# Nanobody substitutions against a Cyclobacterium cytochrome b5 domain

The target is a cytochrome b5 domain-containing protein from Cyclobacterium.

Target sequence: MITISKNQLALRNGQDKPEIWIAFQGKIYDLAGSRLWKSGRHYEHWAGQDLTEELKSAPHTAHVFDKFEPIGYLK

Starting nanobody, numbered sequentially along the chain: EVQLQASGGGLVQAGGSLRLSCAASGRSINNDIIAWFRQAPGKEREFVTAIIWSDGSASYTDSVKGRFTISRDNAKNTVYLEMNSLKPEDTAVYYCATLEMDPGSLFIYPEDMDYWGQGTQVTVSS

Co-folded model of the target and the binder:
């Protein structure tokens, strides 16, 4: 398990670095295996950020995170 | 390949209730998210609710929270949408759809769904 800052997370957006990571409620998830997040993007949503608040205002299911292990945490 | 059959629509007075069904067949849906969308005339298909099949965890759009309940019956391979306190604004064709879940499946958009059922009409009269 890794612990990184928001600035370090911001580079893992599939553009600056090849990793595609997001944060939700302090936990970091790897989306590299997702067929929905192409080059770090899914519709208007971008990887490399904390999506906790953004998720509340979009069609969503946060329960998906109960099915996958986080790879780390935000500081 | 998944086949979906939506049913249970009809005409109901405002304040009334309906229960929609979405029966699945074909490959296993154990790793799927099943969602209901609705489309009113002249409008885009919009998200209503979703359930993660494996554990029954549910999410709802704000306009239906407290009025609609999604559930599933493992034995019948069927998802139910219980709609209460119906309003004329709920009038639409309702569609169920499935999406194979992955770590990126946190946002539920119609364009990402793998399979669609036929629509079932819900009409709410005043």
């Amino acid at each position: 398990m890794i612990t990184i800052s928001k600035n370090q997370l911001a580079l893992r957006n599939g553009q600056d670095k090849p990793e595609i990571w997001i944060a939700f409620q302090g936990k970091i998830y790897d989306l590299a295996g997702s067929r929905l997040w192409k080059s770090g993007r899914h519709y208007e949503h971008w990887a490399g950020q904390d999506l906790t608040e953004e998720l509340k205002s979009a069609p969503h299911t946060a329960h998906v995170f109960d099915k996958f292990e986080p790879i780390g945490y935000l500081k | 390949e998944v086949q979906l059959q939506a049913s249970g629509g009809g005409l109901v007075q405002a304040g009334g209730s309906l229960r929609l069904s979405c029966a699945a067949s074909g490959r296993s849906i154990n790793n799927d998210i099943i969602a209901w969308f609705r489309q009113a005339p002249g409008k885009e298909r919009e998200f209503v609710t979703a359930i993660i099949w494996s554990d029954g965890s549910a999410s709802y759009t704000d306009s239906v929270k407290g009025r609609f309940t999604i559930s599933r019956d493992n034995a019948k391979n069927t998802v139910y949408l219980e709609m209460n306190s119906l309003k004329p604004e709920d009038t639409a064709v309702y569609y169920c759809a499935t999406l194979e879940m992955d770590p990126g499946s946190l946002f539920i958009y119609p364009e990402d769904m793998d399979y669609w059922g036929q629509g079932t009409q819900v009409t709410v009269s005043s």

All structures and binding effects here, however plausible, are computed rather than measured.

## p.Phe107Thr

The baseline, meaning the best design so far, begins as the starting nanobody. Its CDR3 residue Phe107 rests against the target's Trp37, His45, Leu51, Leu55 and Ala58. Could p.Phe107Thr cost the binder some of its grip?

Result: Yes, the predicted grip loosens. Threonine hydrogen-bonds to target His42 and still touches His45, but gives up the other contacts. A polar bond probably cannot replace the ring's hydrophobic packing, and Phe107 stays.

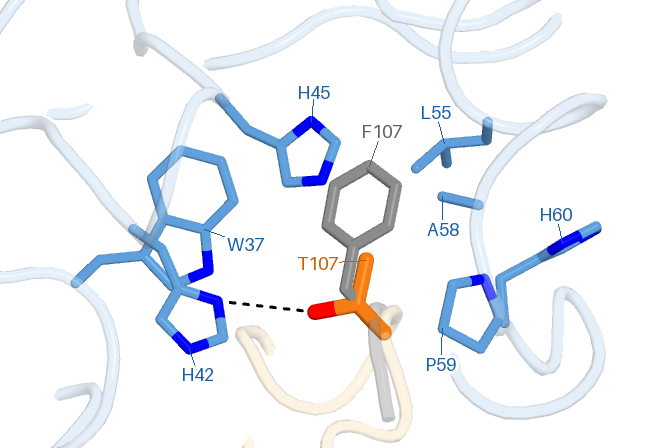
p.Phe107Thr, with the old side chain gray, the new one orange, and target residues including Trp37, His42 and His45 blue. In every panel, a dashed line is a polar contact in that particular model; the text follows the consensus of the predictions, so the two can differ.

## p.Gly104Ala

The backbone of Gly104, in CDR3, hydrogen-bonds to the target's Trp37. Can p.Gly104Ala be regarded as beneficial for engaging the target?

Result: No, it is predicted to be highly detrimental, and no reliable binding pose emerges. The loop may need glycine's backbone freedom, or may have no room for a methyl group.

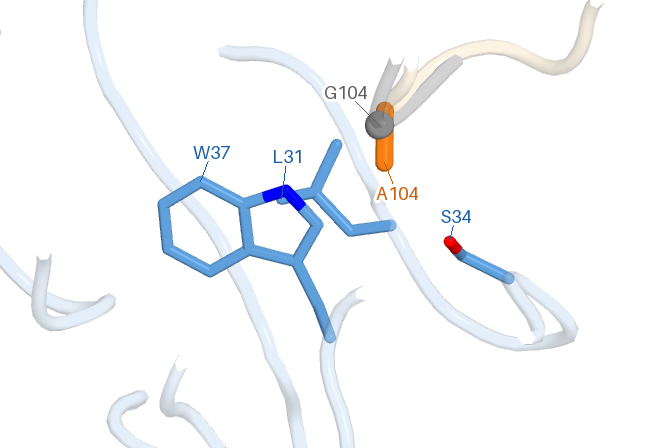
p.Gly104Ala beside target Leu31, Ser34 and Trp37.

## p.Asp112Phe

CDR3's Asp112 lies against the target's Leu36 and Tyr43 and hydrogen-bonds to His42. Does p.Asp112Phe render the binder less effective?

Result: No, it is predicted to bind more effectively. Phenylalanine packs against all of those residues, and binder Phe107 now touches His42 too. The hydrogen bond disappears, as does one from binder Glu111 to target Tyr43, so this leucine and aromatic patch seems to prefer a ring to a charge. The mutant becomes the baseline.

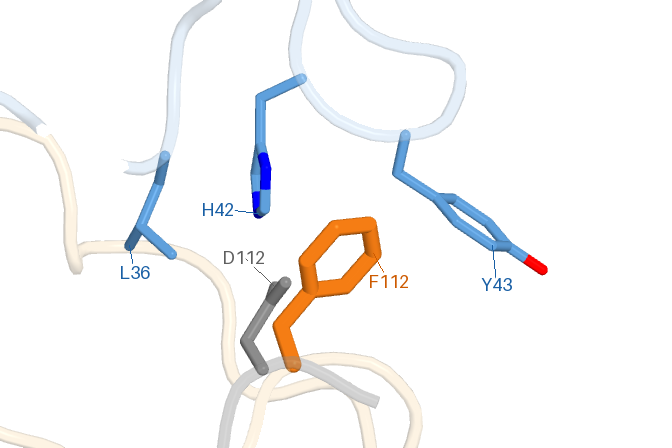
p.Asp112Phe with target Leu36, His42 and Tyr43.

## p.Pro103Leu

Pro103 in CDR3 contacts the target's Phe68. Does p.Pro103Leu help, hurt or make no difference?

Result: It hurts predicted binding. Leucine keeps Phe68 and adds target Tyr29, Leu31 and Phe65, so the contacts do not explain the loss. Proline's rigidity may help shape the loop, and it is retained.

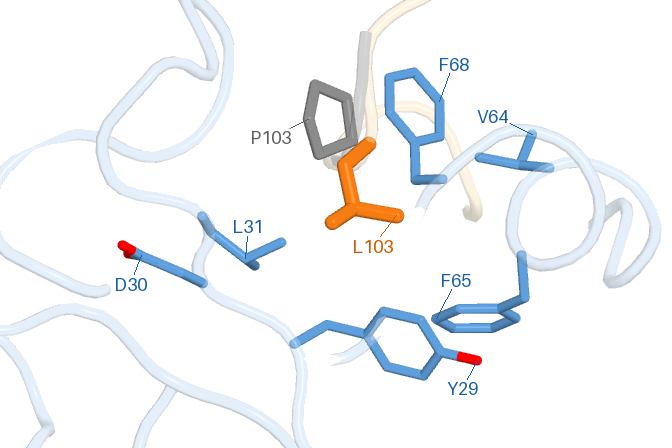
p.Pro103Leu among target Tyr29, Leu31, Phe65 and Phe68.

## p.Tyr109Trp

CDR3's Tyr109 packs against the target's Tyr43, His45 and Pro59, and hydrogen-bonds to His45. True or false: with p.Tyr109Trp, the binder no longer binds as well as the baseline.

Result: True, it is predicted to bind far less well. Tryptophan touches target Trp46 and Pro59 but leaves Tyr43 and His45, while binder Leu106 loses target Trp37. The bulkier ring apparently cannot reproduce tyrosine's fit or its hydrogen bond.

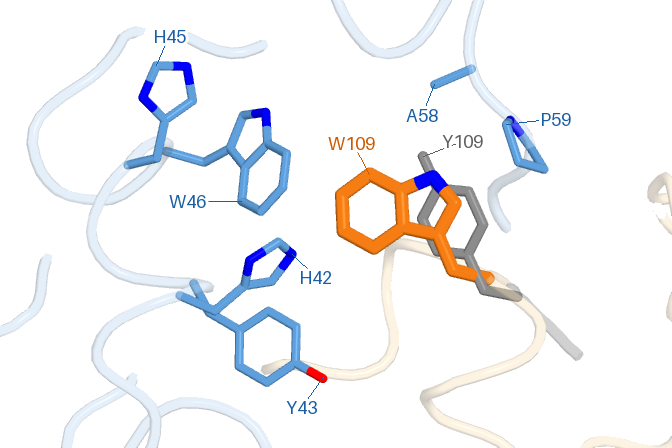
p.Tyr109Trp near target Tyr43, His45, Trp46 and Pro59.

## p.Ser105Ala

Ser105, in CDR3, only grazes the target's Leu36, Thr61 and Val64. Does the p.Ser105Ala mutant lose or gain affinity relative to the baseline?

Result: It loses predicted affinity. Alanine grazes the same residues, so the contacts offer no explanation. Serine's hydroxyl might support the loop's own conformation, and serine stays.

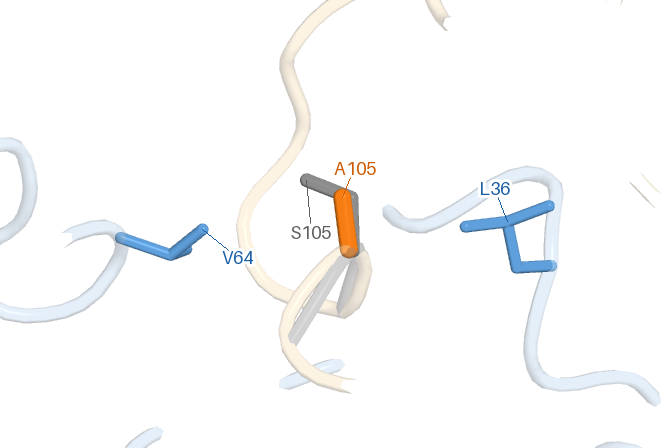
p.Ser105Ala with target Leu36 and Val64.

## p.Tyr109Phe

Binder Tyr109 touches the target's Tyr43, His45 and Pro59. Phenylalanine keeps its ring but lacks the hydroxyl that can bond to His45. Could p.Tyr109Phe weaken the grip?

Result: Yes, the modelled grip loosens sharply. The ring retains only Pro59, and binder Phe107 also loses target His42 and His45. Since only the hydroxyl is removed, its hydrogen bond likely anchors this stretch of CDR3.

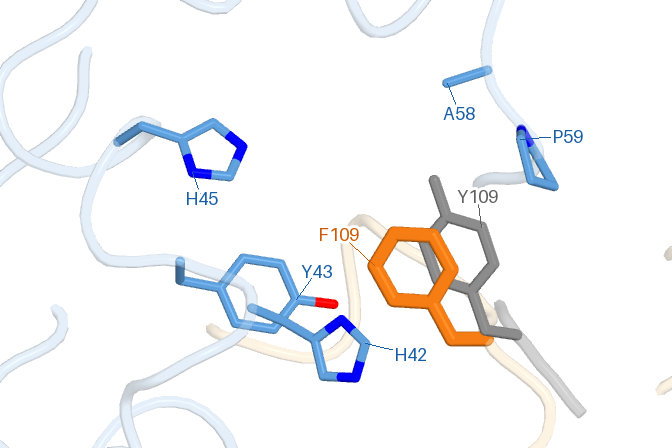
p.Tyr109Phe beside target Tyr43, His45 and Pro59.

## p.Tyr109Ser

Serine offers a hydroxyl without the ring that binder Tyr109 lays against the target's Tyr43, His45 and Pro59. Is p.Tyr109Ser beneficial for engagement?

Result: No, it is computed to be severely detrimental, with no dependable pose. Serine is probably too short to reach His45. Taken together, the substitutions here suggest that both ring and hydroxyl are needed, so Tyr109 remains.

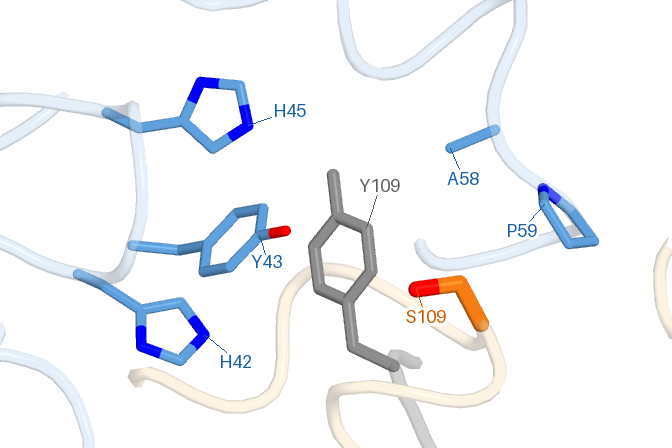
p.Tyr109Ser with target Tyr43, His45 and Pro59.

## p.Asp102His

CDR3's Asp102 sits against the target's Ser34, hydrogen-bonding to it and to the backbone of Arg35. Does p.Asp102His make the binder less effective?

Result: Yes, far less effective in the prediction, which yields no trustworthy pose. A compact carboxylate is well suited to accepting hydrogen bonds from a loop, and histidine's larger ring probably cannot match that geometry. Asp102 is kept.

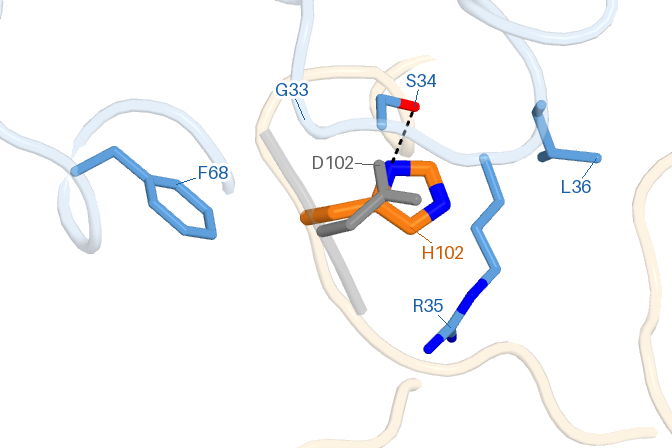
p.Asp102His by target Ser34, Arg35 and Leu36.

## p.Leu99Tyr

Leu99, early in CDR3, makes only glancing contact with the target's Arg35 and Leu36. How does p.Leu99Tyr rate: helpful, harmful or neutral?

Result: It is predicted to be very harmful, and the complex cannot be placed with confidence. Tyrosine may crowd the target or disturb the base of CDR3. Light contact need not mean spare room, and Leu99 stays.

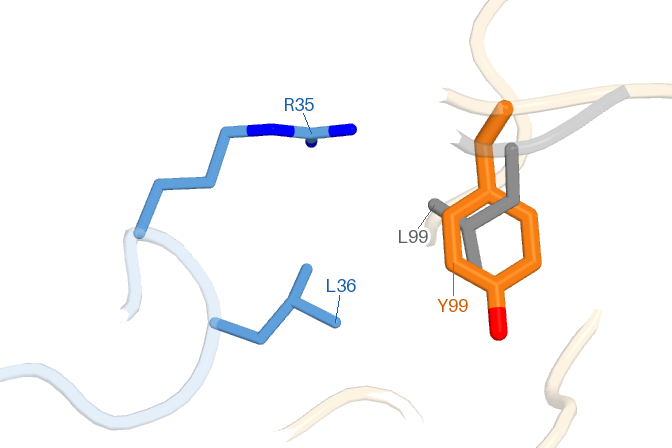
p.Leu99Tyr next to target Arg35 and Leu36.

## p.Ile108Val

Ile108 in CDR3 forms a backbone-to-backbone hydrogen bond with the target's Pro59 and packs against His60 and Thr61. True or false: p.Ile108Val leaves the binder binding less well than the baseline.

Result: True, predicted binding is weaker. Valine preserves the backbone bond and the His60 contact but loses Thr61, probably because it is a carbon smaller. The baseline keeps isoleucine.

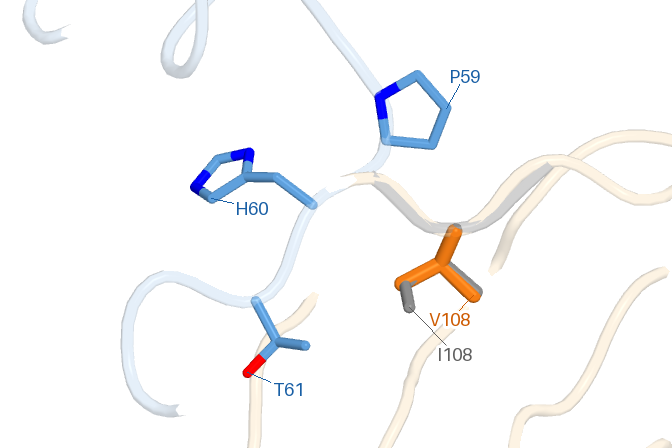
p.Ile108Val along target Pro59, His60 and Thr61.

## p.Ser105Pro

Binder Ser105 brushes the target's Leu36, Thr61 and Val64. Does p.Ser105Pro lose or gain affinity against the baseline?

Result: It loses a great deal of predicted affinity, and no convincing pose is found. Proline restricts the backbone and, like alanine, removes the hydroxyl. Both outcomes suggest that serine matters for loop shape, so it stays.

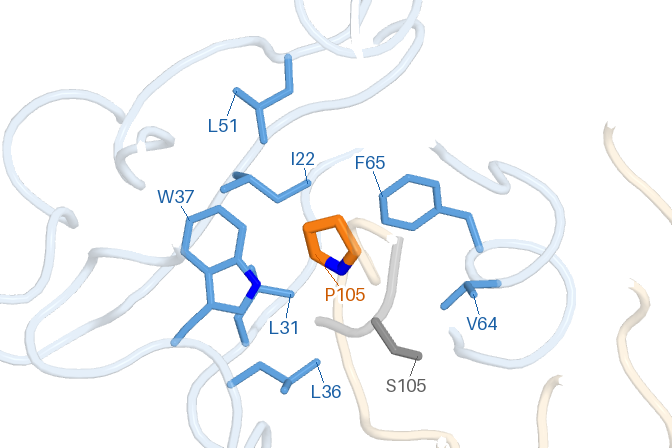
p.Ser105Pro laid onto the baseline's pose, near target Leu36, Trp37 and Val64.

## p.Met101Leu

CDR3's Met101 leans on the target's Val64 and Lys67. Could p.Met101Leu cost the binder some grip?

Result: No, the predicted grip tightens. Leucine keeps those contacts and adds target Phe68. Nearby, binder Pro103 gains target Leu31, and binder Glu100 trades its backbone hydrogen bond to target Arg35 for a salt bridge. The branched, less flexible side chain may fit this hydrophobic patch more snugly. The substitution joins p.Asp112Phe in the baseline.

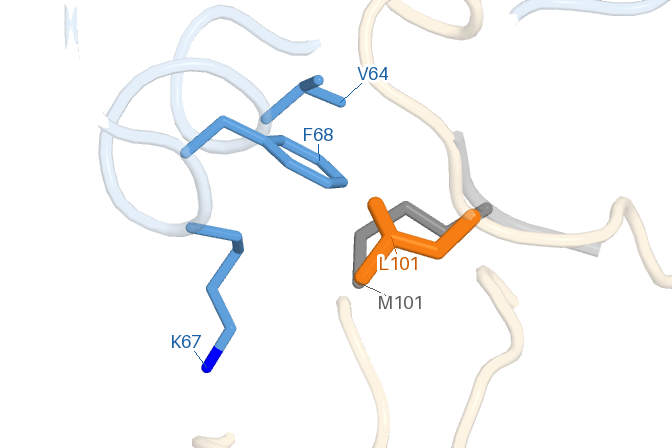
p.Met101Leu with target Val64, Lys67 and Phe68.

## p.Leu106Phe

Leu106, in the middle of CDR3, contacts the target's Trp37, Leu55 and Phe65, and its backbone hydrogen-bonds to that of Thr61. Can p.Leu106Phe be considered beneficial?

Result: Yes, it is predicted to be highly beneficial. Phenylalanine keeps all of these interactions and also reaches target Ile22, Leu31, Leu51 and Val64, while binder Phe107 gives up Leu51. The ring seems to fill a hydrophobic pocket that leucine only partly occupies. The substitution is carried forward.

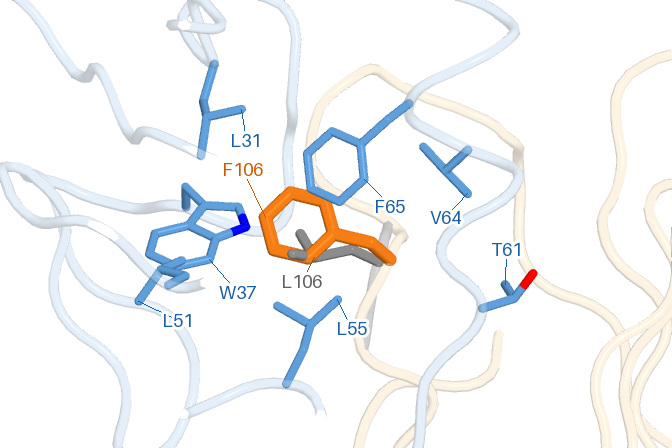
p.Leu106Phe among target Leu31, Trp37, Leu51, Leu55, Val64 and Phe65.

## p.Ser59Thr

In CDR2, Ser59 touches and hydrogen-bonds to the target's Thr61. Does p.Ser59Thr render the binder less effective?

Result: No, it is predicted to be about equally effective. Threonine makes the same interactions, so its hydroxyl likely does the same job while the methyl adds little. The baseline keeps serine.

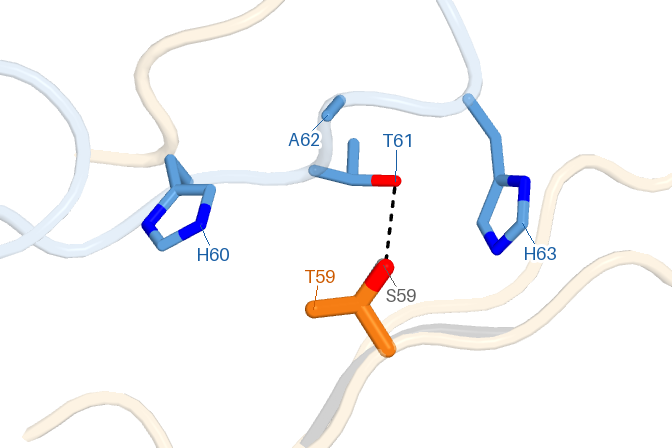
p.Ser59Thr near target His60, Thr61 and His63.

## p.Ile108Leu

Binder Ile108 covers the target's His60 and Thr61 and pairs its backbone with Pro59. Is p.Ile108Leu a help, a hindrance or neutral?

Result: It is essentially neutral for predicted binding. Leucine preserves all of these interactions, including the Thr61 contact that valine loses. Size therefore seems to matter more than branching here. With nothing gained, isoleucine stays.

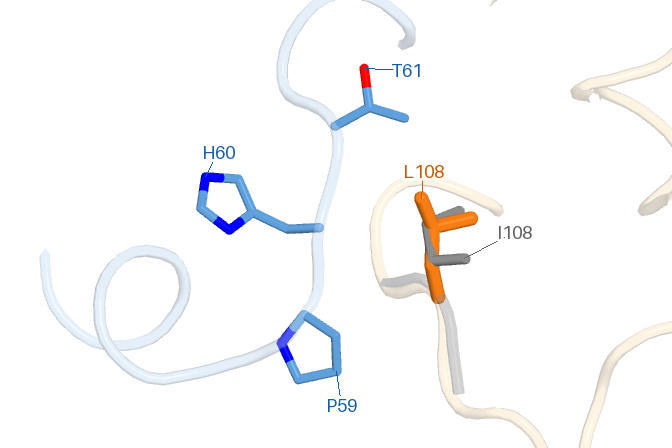
p.Ile108Leu along target Pro59, His60 and Thr61.

## p.Ile52Leu

CDR2's Ile52 now packs against the target's His63, Val64 and Lys67. True or false: with p.Ile52Leu, the binder falls behind the baseline.

Result: False, it is predicted to bind about as well. Leucine holds His63 and Lys67 but loses Val64, which suggests that this contact contributes little. The baseline is unchanged.

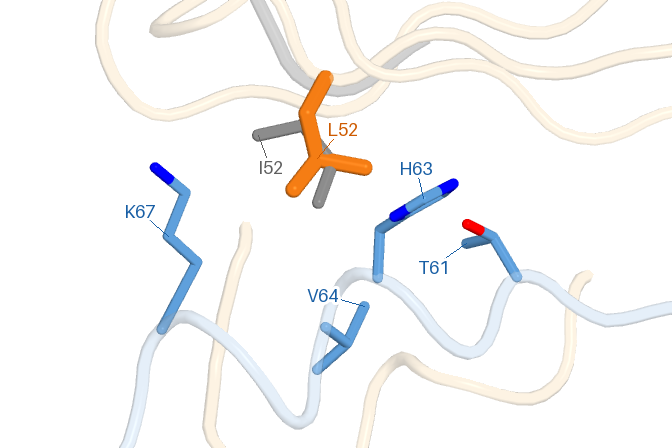
p.Ile52Leu with target His63, Val64 and Lys67.

## The final design: p.Met101Leu+p.Leu106Phe+p.Asp112Phe

The best design carries these CDR3 substitutions. It is predicted to bind far better than the starting nanobody, with a confidently modelled interface.

Final sequence: EVQLQASGGGLVQAGGSLRLSCAASGRSINNDIIAWFRQAPGKEREFVTAIIWSDGSASYTDSVKGRFTISRDNAKNTVYLEMNSLKPEDTAVYYCATLELDPGSFFIYPEFMDYWGQGTQVTVSS

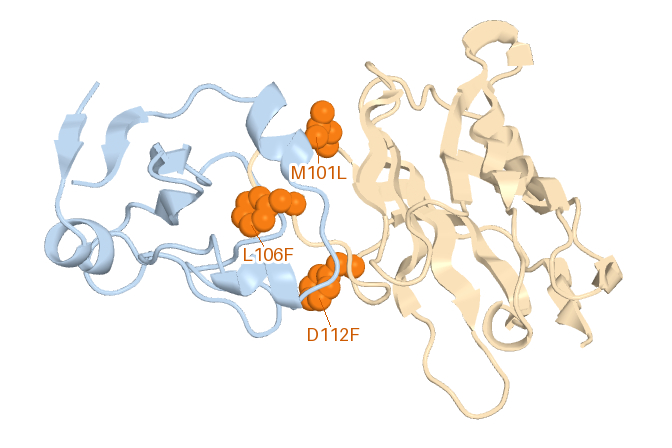
The final complex, with the target pale blue, the binder pale orange, and the side chains changed by p.Met101Leu+p.Leu106Phe+p.Asp112Phe as orange spheres.

## What this target wants from a binder

The predictions favor a CDR3 that fills the target's hydrophobic surfaces. Binder Phe106 brings the largest gain, in the pocket lined by target Leu31, Trp37, Leu55 and Phe65, with binder Phe107 supplying a neighboring ring. Binder Phe112 suits target Leu36, His42 and Tyr43, and binder Leu101 suits target Val64, Lys67 and Phe68. Binder position 108 takes isoleucine or leucine, but valine appears too small.

They also favor precise polar anchors: binder Tyr109 bonding to target His45, and binder Asp102 bonding to target Ser34 and the Arg35 backbone. CDR2 tolerates the conservative swaps tried at positions 52 and 59. The modelled salt bridges, from binder Asp55 to target Lys67 and from binder Glu100 and Asp114 to target Arg35, remain untested.

The predictions argue against replacing those anchors, trading binder Phe107 for a small polar residue, or putting a bulky ring at binder position 99. They also favor leaving the binder's Pro103, Gly104 and Ser105 alone, since every substitution tried there lowers predicted binding, even one that adds contacts.